An aspartate sits in a loop of the target, a DUF86 domain-containing protein from Cyanobacteriota, with an arginine nearby and helices on either side. A 66-residue minibinder lays its first helix across this site, and its second helix also reaches the aspartate. All structures and binding outcomes here are computed, not measured.

Target sequence: MITDRDRQSLVDIINSITLAGEYLQHKSQADFEQDPILQDAIIRRIEIVGEAAARLSETARNEMQAVSWKQIIGMRNIMIHQYDRVDLQLVWDTVTQAFPRLIQSLQPYL

Starting binder: SNLTEEEKEERREALRRRAEALDVQVQALIALLAAQGASEEALEAVEEHRERFMREIQRQMAEVNA

In silico complex, binder last:
């Protein structure tokens, strides 16, 4: 059973993903890769997604097995501890391709 | 190159950490895309990026070792 606290963490994920998409609206990948302020804003959204994922109960993560929570949390760790090694093309693809799909997979649990 | 052995080892370690960080990012992206039925083209593009990056890492490693 997904708790109210788990649902709040899912809402935090969706809100951060939505903001990341809005930040990139009308931007090209080249625009993103040449804009350090935009890069910092996007990376911060990914960090928040991973933090919220880490707060989910084990029960909630097990109920949502289609989502690879371990990899999402691992991505946050790169953003925090190895910021200078973040690959911007992969960040772009994560926000523009993977995050919309993640939102879809989380809808049944809201 | 005029690099000391200490400087060469520092560069090797930096390259290993870049490869590790990329691998974590690629695994996360592939997992998210595959779980929600992304096109084969999208998955292949991520793998092609990984391959190009790893070839560049290997090229730089060879330069350090030369």
């Amino acid at each position: 059973m997904i708790t109210d606290r788990d649902r709040q963490s899912l809402v935090d994920i969706i809100n951060s993903i939505t903001l990341a998409g809005e930040y990139l609206q009308h931007k090209s990948q080249a625009d993103f890769e040449q804009d350090p302020i935009l890069q910092d804003a996007i990376i911060r959204r990914i960090e928040i997604v991973g933090e919220a994922a880490a707060r989910l109960s084990e029960t909630a993560r097990n109920e949502m097995q289609a989502v690879s929570w371990k990899q999402i949390i691992g991505m946050r760790n790169i953003m925090i501890h190895q910021y200078d090694r973040v690959d911007l093309q992969l960040v772009w693809d994560t926000v523009t391709q993977a995050f919309p799909r993640l939102i879809q997979s989380l809808q049944p649990y809201l | 190159s005029n690099l000391t052995e200490e400087e060469k080892e520092e560069r090797r370690e930096a390259l290993r950490r870049r490869a590790e960080a990329l691998d974590v990012q690629v695994q996360a992206l592939i997992a998210l895309l595959a779980a929600q039925g992304a096109s084969e083209e999208a998955l292949e593009a991520v793998e092609e990026h990984r391959e190009r990056f790893m070839r560049e890492i290997q090229r730089q490693m060879a330069e350090v070792n030369a």

The aspartate is target D87, and every residue numbered 66 or higher below also belongs to the target. Mutations are made in the binder and compared with the baseline, the best design so far.

## Trial 1: Q25->K

Problem: What happens to binding of the target when the binder carries Q25->K?

Solution: Binding is predicted to deteriorate sharply. In the first helix, Q25 rests against target V86, D87 and L90 and hydrogen bonds to the D87 backbone. With lysine, the binder cannot be placed reliably, perhaps because a charged tip fits poorly where the neutral amide sat. Q25 stays.

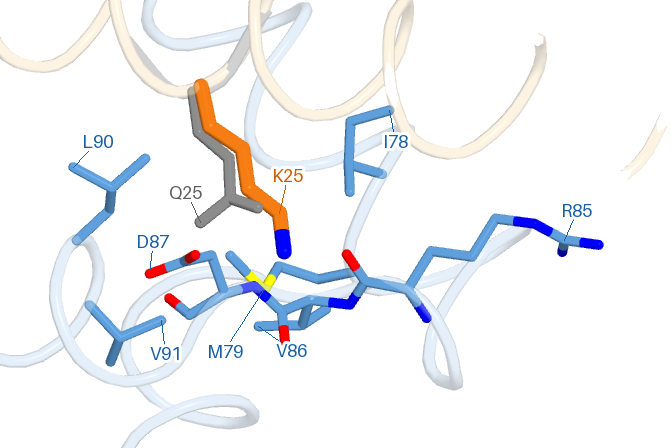
Q25->K laid onto the baseline pose near target V86, D87 and L90, with the old side chain gray, the new one orange and target residues blue. The close-ups each come from a single predicted structure, whose polar contacts are dashed; the description keeps to bonds found in a majority of the models.

## Trial 2: F53->R

Problem: How is the thermodynamic favourability of binding affected by F53->R?

Solution: It is predicted to go up. F53, in the second helix, only grazes target D87, whereas arginine forms a salt bridge with it. The charge pairing seems to outweigh binder L22 losing contact with D87 and L90. R53 joins the baseline.

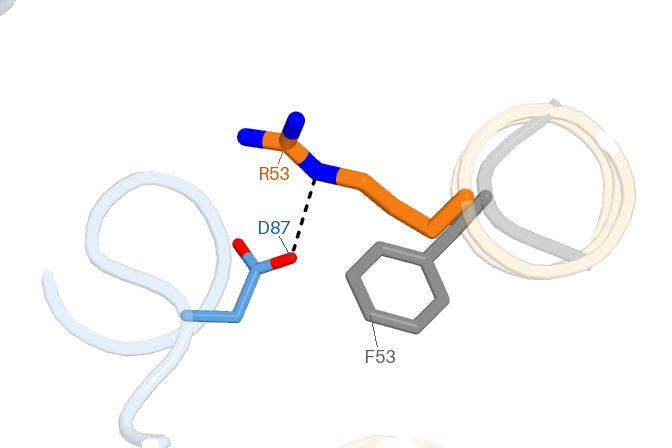
F53->R beside target D87.

## Trial 3: L29->M

Problem: If L29->M were made, would binding to the target suffer?

Solution: Yes, predicted binding suffers badly. L29, in the first helix, lies against target D93 and T94, and the methionine variant has no dependable bound arrangement. Both residues are hydrophobic, so leucine's branched shape may be what matters. L29 stays.

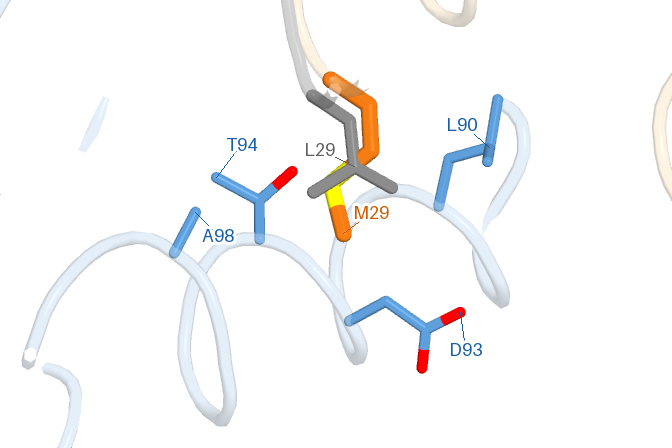
L29->M among target L90, D93, T94 and A98.

## Trial 4: L32->M

Problem: Is the L32->M variant better, worse or a tie?

Solution: A predicted tie. L32, further along the first helix, touches target I72 and A98. Methionine keeps both and adds M75 without clear benefit, suggesting that either side chain suits this hydrophobic patch. The baseline keeps L32.

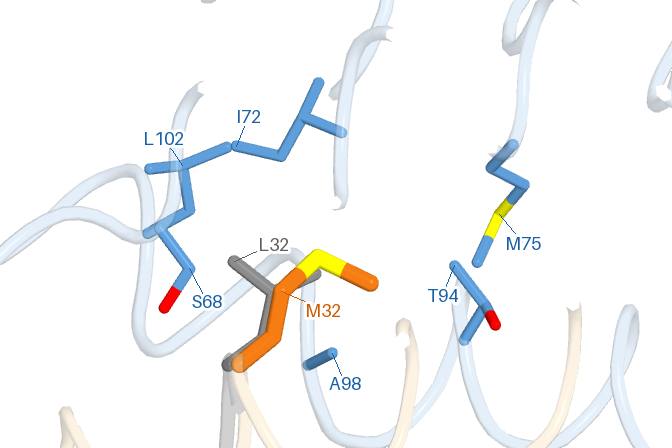
L32->M among target I72, M75 and A98.

## Trial 5: R17->L

Problem: What happens to binding when the binder carries R17->L?

Solution: Binding is expected to improve. R17, in the first helix, presses a positive charge close to target R85. Leucine still touches R85 and also meets Q82, probably preserving the packing while relieving repulsion. L17 is carried forward.

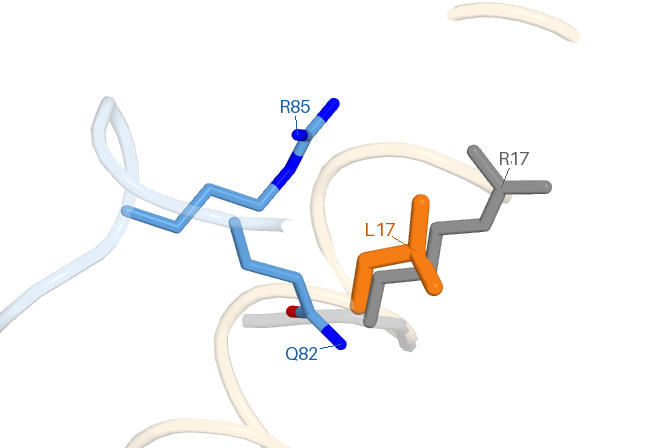
R17->L beside target Q82 and R85.

## Trial 6: A14->D

Problem: How does A14->D affect the favourability of binding?

Solution: Computed favourability goes up. A14, in the first helix, scarcely reaches target R85, while aspartate makes a salt bridge to it. That attraction plausibly explains the gain, even though binder R18 now brings its own positive charge against R85. D14 enters the baseline.

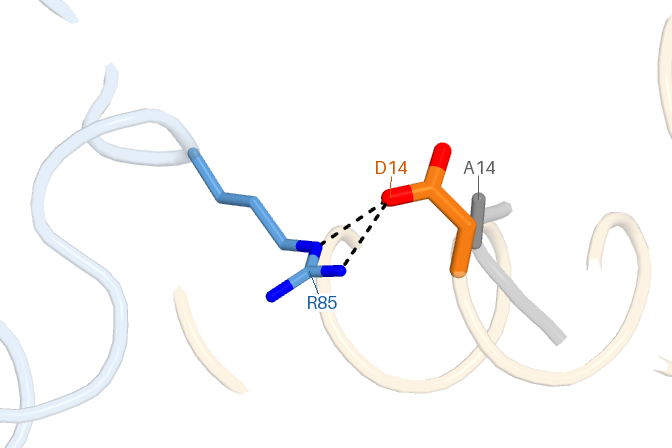
A14->D beside target R85.

## Trial 7: L32->Y

Problem: Would binding suffer with L32->Y?

Solution: Yes, modelled binding suffers greatly. In this baseline, L32 contacts target I72, A98 and L102. Tyrosine adds S68, Q71 and a hydrogen bond to the L102 backbone. Contacts shift elsewhere too, with some gained, but binder L17, A21 and L29 lose Q82, I78 and D93, respectively. The bulky ring may unseat the helix. L32 stays.

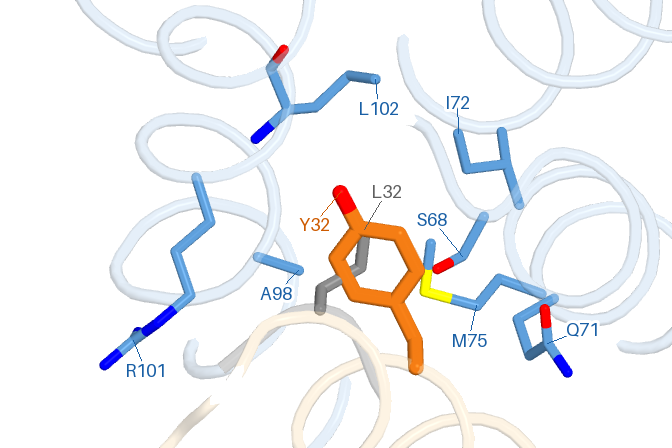
L32->Y among target S68, Q71, I72, A98 and L102.

## Trial 8: H49->E

Problem: Which tag fits H49->E: better, worse or tie?

Solution: Worse, by a large predicted margin. H49, in the second helix, hydrogen bonds to target D87 and nestles against D87, Q89 and L90. Glutamate merely brushes Q89, possibly repelled by D87. Binder R53 gains contacts with D87 and Q89, apparently too little to compensate. H49 stays.

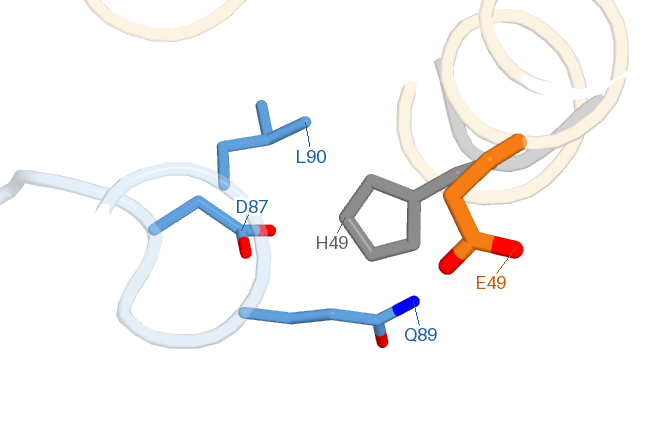
H49->E near target D87, Q89 and L90.

## Trial 9: H49->S

Problem: What becomes of binding with H49->S?

Solution: It is predicted to deteriorate steeply. Serine also gives up histidine's hydrogen bond and packing, hardly reaching target Q89, and binder R53 makes the same new contacts. Since serine is neutral, the loss of histidine's fit explains both substitutions better than repulsion does. The baseline is unchanged.

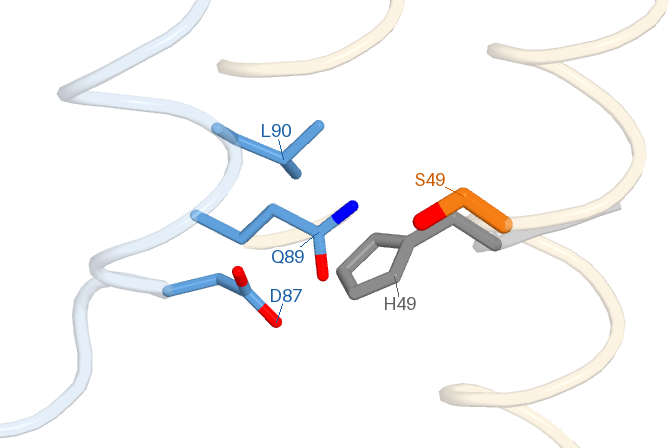
H49->S near target D87, Q89 and L90.

## Trial 10: L17->R

Problem: How is the favourability of binding affected by L17->R?

Solution: It goes down in the prediction. Arginine touches target Q82 and R85 just as leucine does, and binder L29 gains T94, so the contacts alone do not explain the drop. Restoring positive charge near R85 is a likely cause, consistent with trial 5. L17 stays.

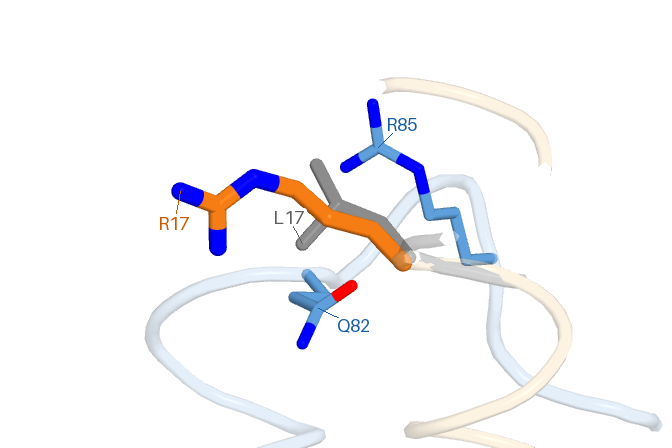
L17->R beside target Q82 and R85.

## Trial 11: A21->I

Problem: If A21->I were made, would binding suffer?

Solution: No, it is expected to hold steady. A21, in the first helix, touches target I78. Isoleucine extends to Q82, R85 and V86 as well, while binder L17 loses Q82 and L29 gains T94. There seems to be room for the larger side chain but little reward. A21 stays.

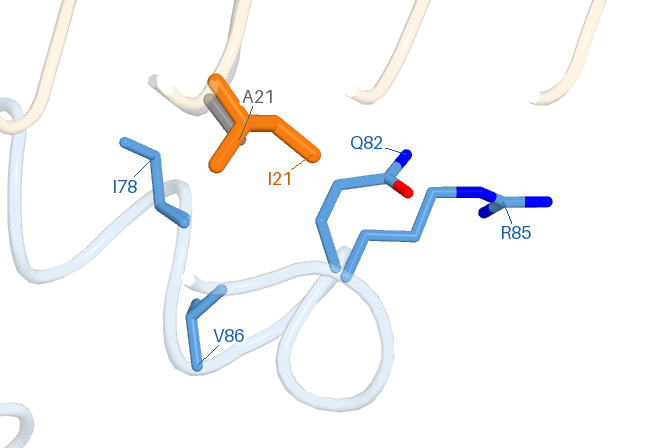
A21->I among target I78, Q82, R85 and V86.

## Trial 12: L29->E

Problem: Does L29->E rate as better, worse or a tie?

Solution: Far worse, by prediction. Leucine lies against target D93, and with glutamate no trustworthy pose emerges. An acid beside D93 is probably unwelcome, but neutral methionine also fares badly, so losing leucine's shape may be enough. L29 stays.

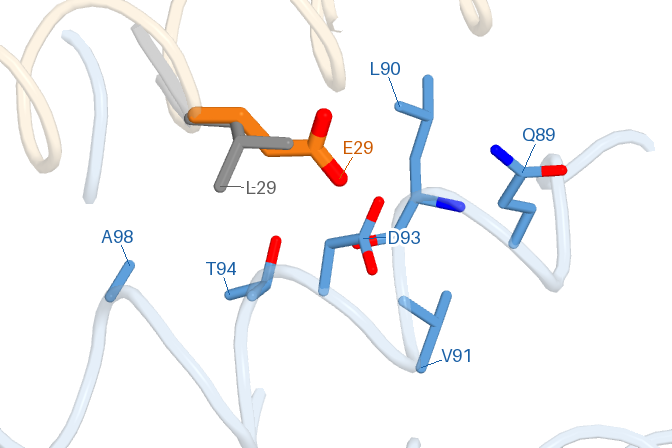
L29->E laid onto the baseline pose near target L90, D93 and T94.

## Trial 13: Q25->A

Problem: What happens to binding when the binder carries Q25->A?

Solution: Predicted binding deteriorates severely. Alanine loses the hydrogen bond to the target D87 backbone and only skims M75, I78, Q82 and L90. Together with the lysine result, this suggests that the site needs both glutamine's reach and its amide. Q25 stays.

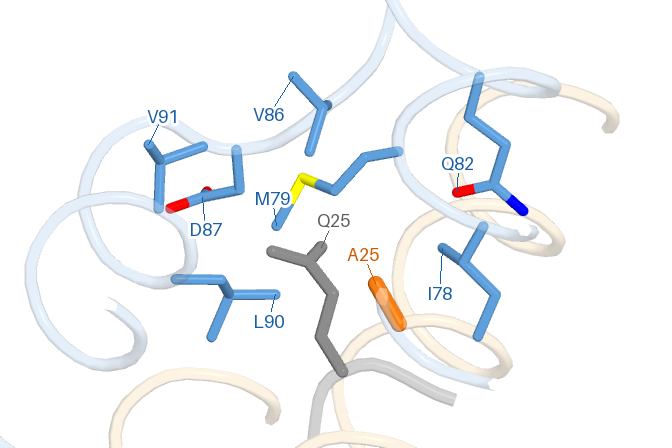
Q25->A near target I78, V86, D87 and L90.

## Trial 14: V26->A

Problem: How does the favourability of binding respond to V26->A?

Solution: It is computed to go up. V26, in the first helix, leans on target L90, which alanine hardly reaches. Meanwhile, binder E20 gains a hydrogen bond to Q82, and binder Q36 gains one to the A98 backbone. The smaller residue may let the helix settle better, and alanine also favours helices more than valine does. A26 joins the baseline.

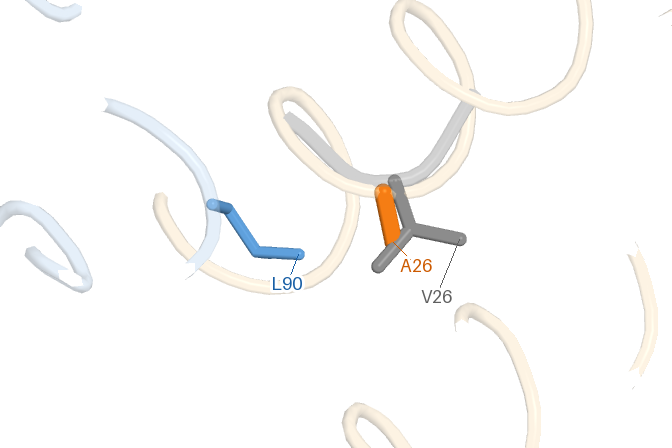
V26->A beside target L90.

## Trial 15: E20->Q

Problem: Would E20->Q make binding suffer?

Solution: No, predicted binding holds steady. Glutamate and glutamine both hydrogen bond to target Q82 from this first-helix position, so the charge appears dispensable. The baseline keeps E20.

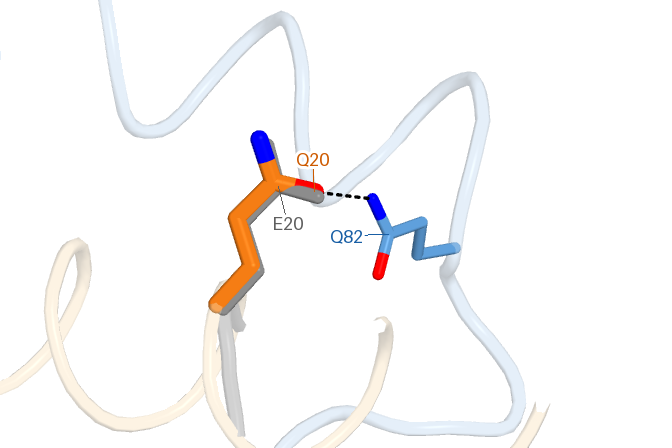
E20->Q beside target Q82.

## Trial 16: R18->E

Problem: Is the R18->E variant better, worse or a tie?

Solution: Worse, as modelled. R18, in the first helix, lies against target R85 despite their like charges. Glutamate forms no salt bridge and makes only glancing contact. Binder A21 and Q25 gain contacts with R85, but L17 and E20 lose Q82, and A21 loses I78. These losses may outweigh the relief from repulsion. R18 stays.

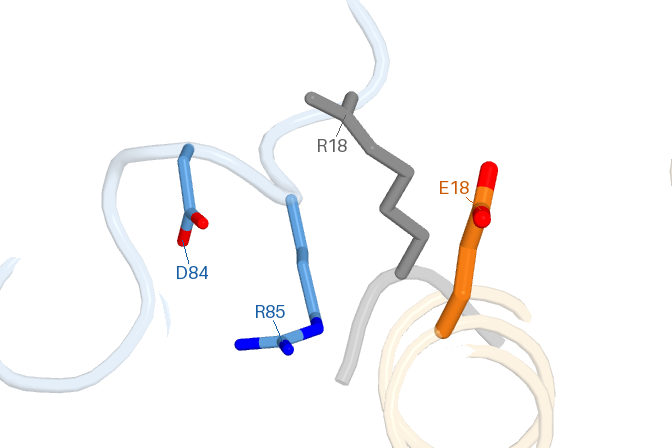
R18->E near target D84 and R85.

## Trial 17: L32->Y

Problem: What happens to binding with L32->Y, now that the baseline carries A26?

Solution: It is again predicted to deteriorate sharply. Tyrosine keeps leucine's contacts with target I72 and A98, adds S68, Q71, M75 and L102, and hydrogen bonds to the L102 backbone. However, binder L17 and E20 lose Q82, and Q25 loses V86. Extra bulk here seems to disturb the helix some distance away. L32 stays.

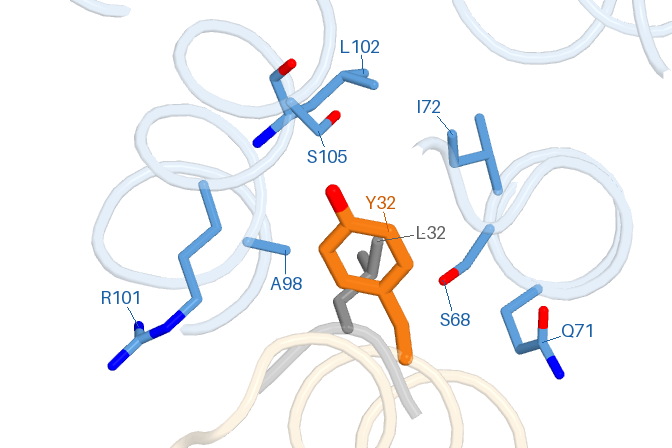
L32->Y among target S68, Q71, I72, A98 and L102.

## Trial 18: L22->P

Problem: How is the thermodynamic favourability of binding affected by L22->P?

Solution: It is predicted to fall a long way. L22 rests against target D87, whereas proline only grazes R85, D87 and L90, and binder L17 and E20 lose Q82. Proline lacks the backbone hydrogen that helical bonding needs, so it probably distorts the first helix. L22 stays.

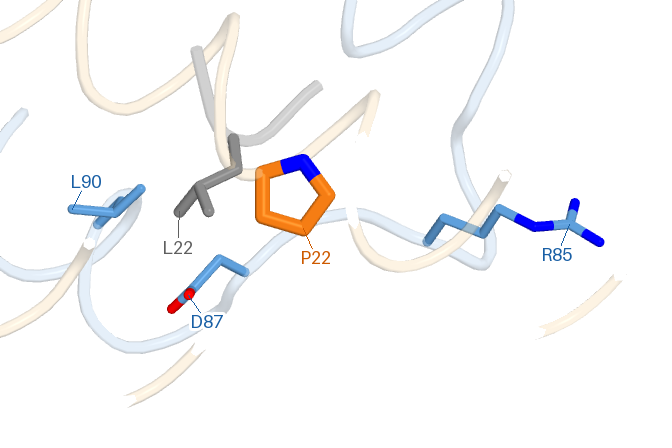
L22->P near target R85, D87 and L90.

## What the target wants

The best design carries A14->D + R17->L + V26->A + F53->R. It is predicted to bind far better than the starting binder, with a confidently modelled interface.

Final binder: SNLTEEEKEERREDLRLRAEALDVQAQALIALLAAQGASEEALEAVEEHRERRMREIQRQMAEVNA

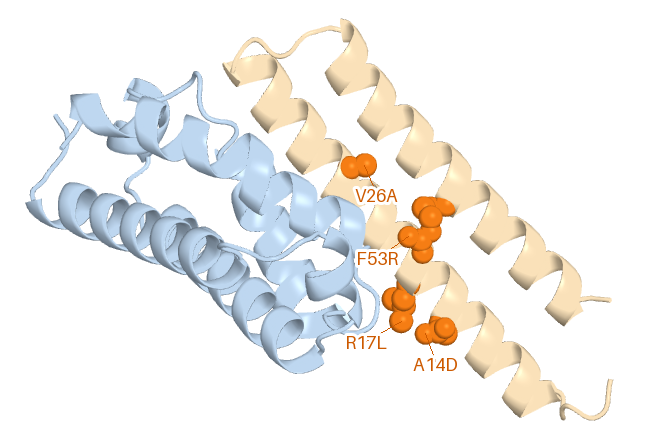
The whole final complex, with the target pale blue, the binder pale orange and the side chains that differ from the start as orange spheres.

The predictions favour an interface carried by binder Q25, L29, L32 and H49. Glutamine at 25 and histidine at 49 combine hydrogen bonds to target D87 with packing against L90. Position 29 does best with leucine, while 32 accepts leucine or methionine against target I72 and A98.

Around these, the predictions reward matching the charges of the target's loop, with arginine at 53 for D87, aspartate at 14 for R85, and leucine in place of arginine at 17. They also prefer a small alanine at 26, and tolerate glutamine at 20 and isoleucine at 21.

They weigh against replacing Q25, L29 or H49, and against tyrosine at 32, proline at 22 and glutamate at 18. Added contacts and opposite charges appear to help only when the rest of the first helix stays well seated.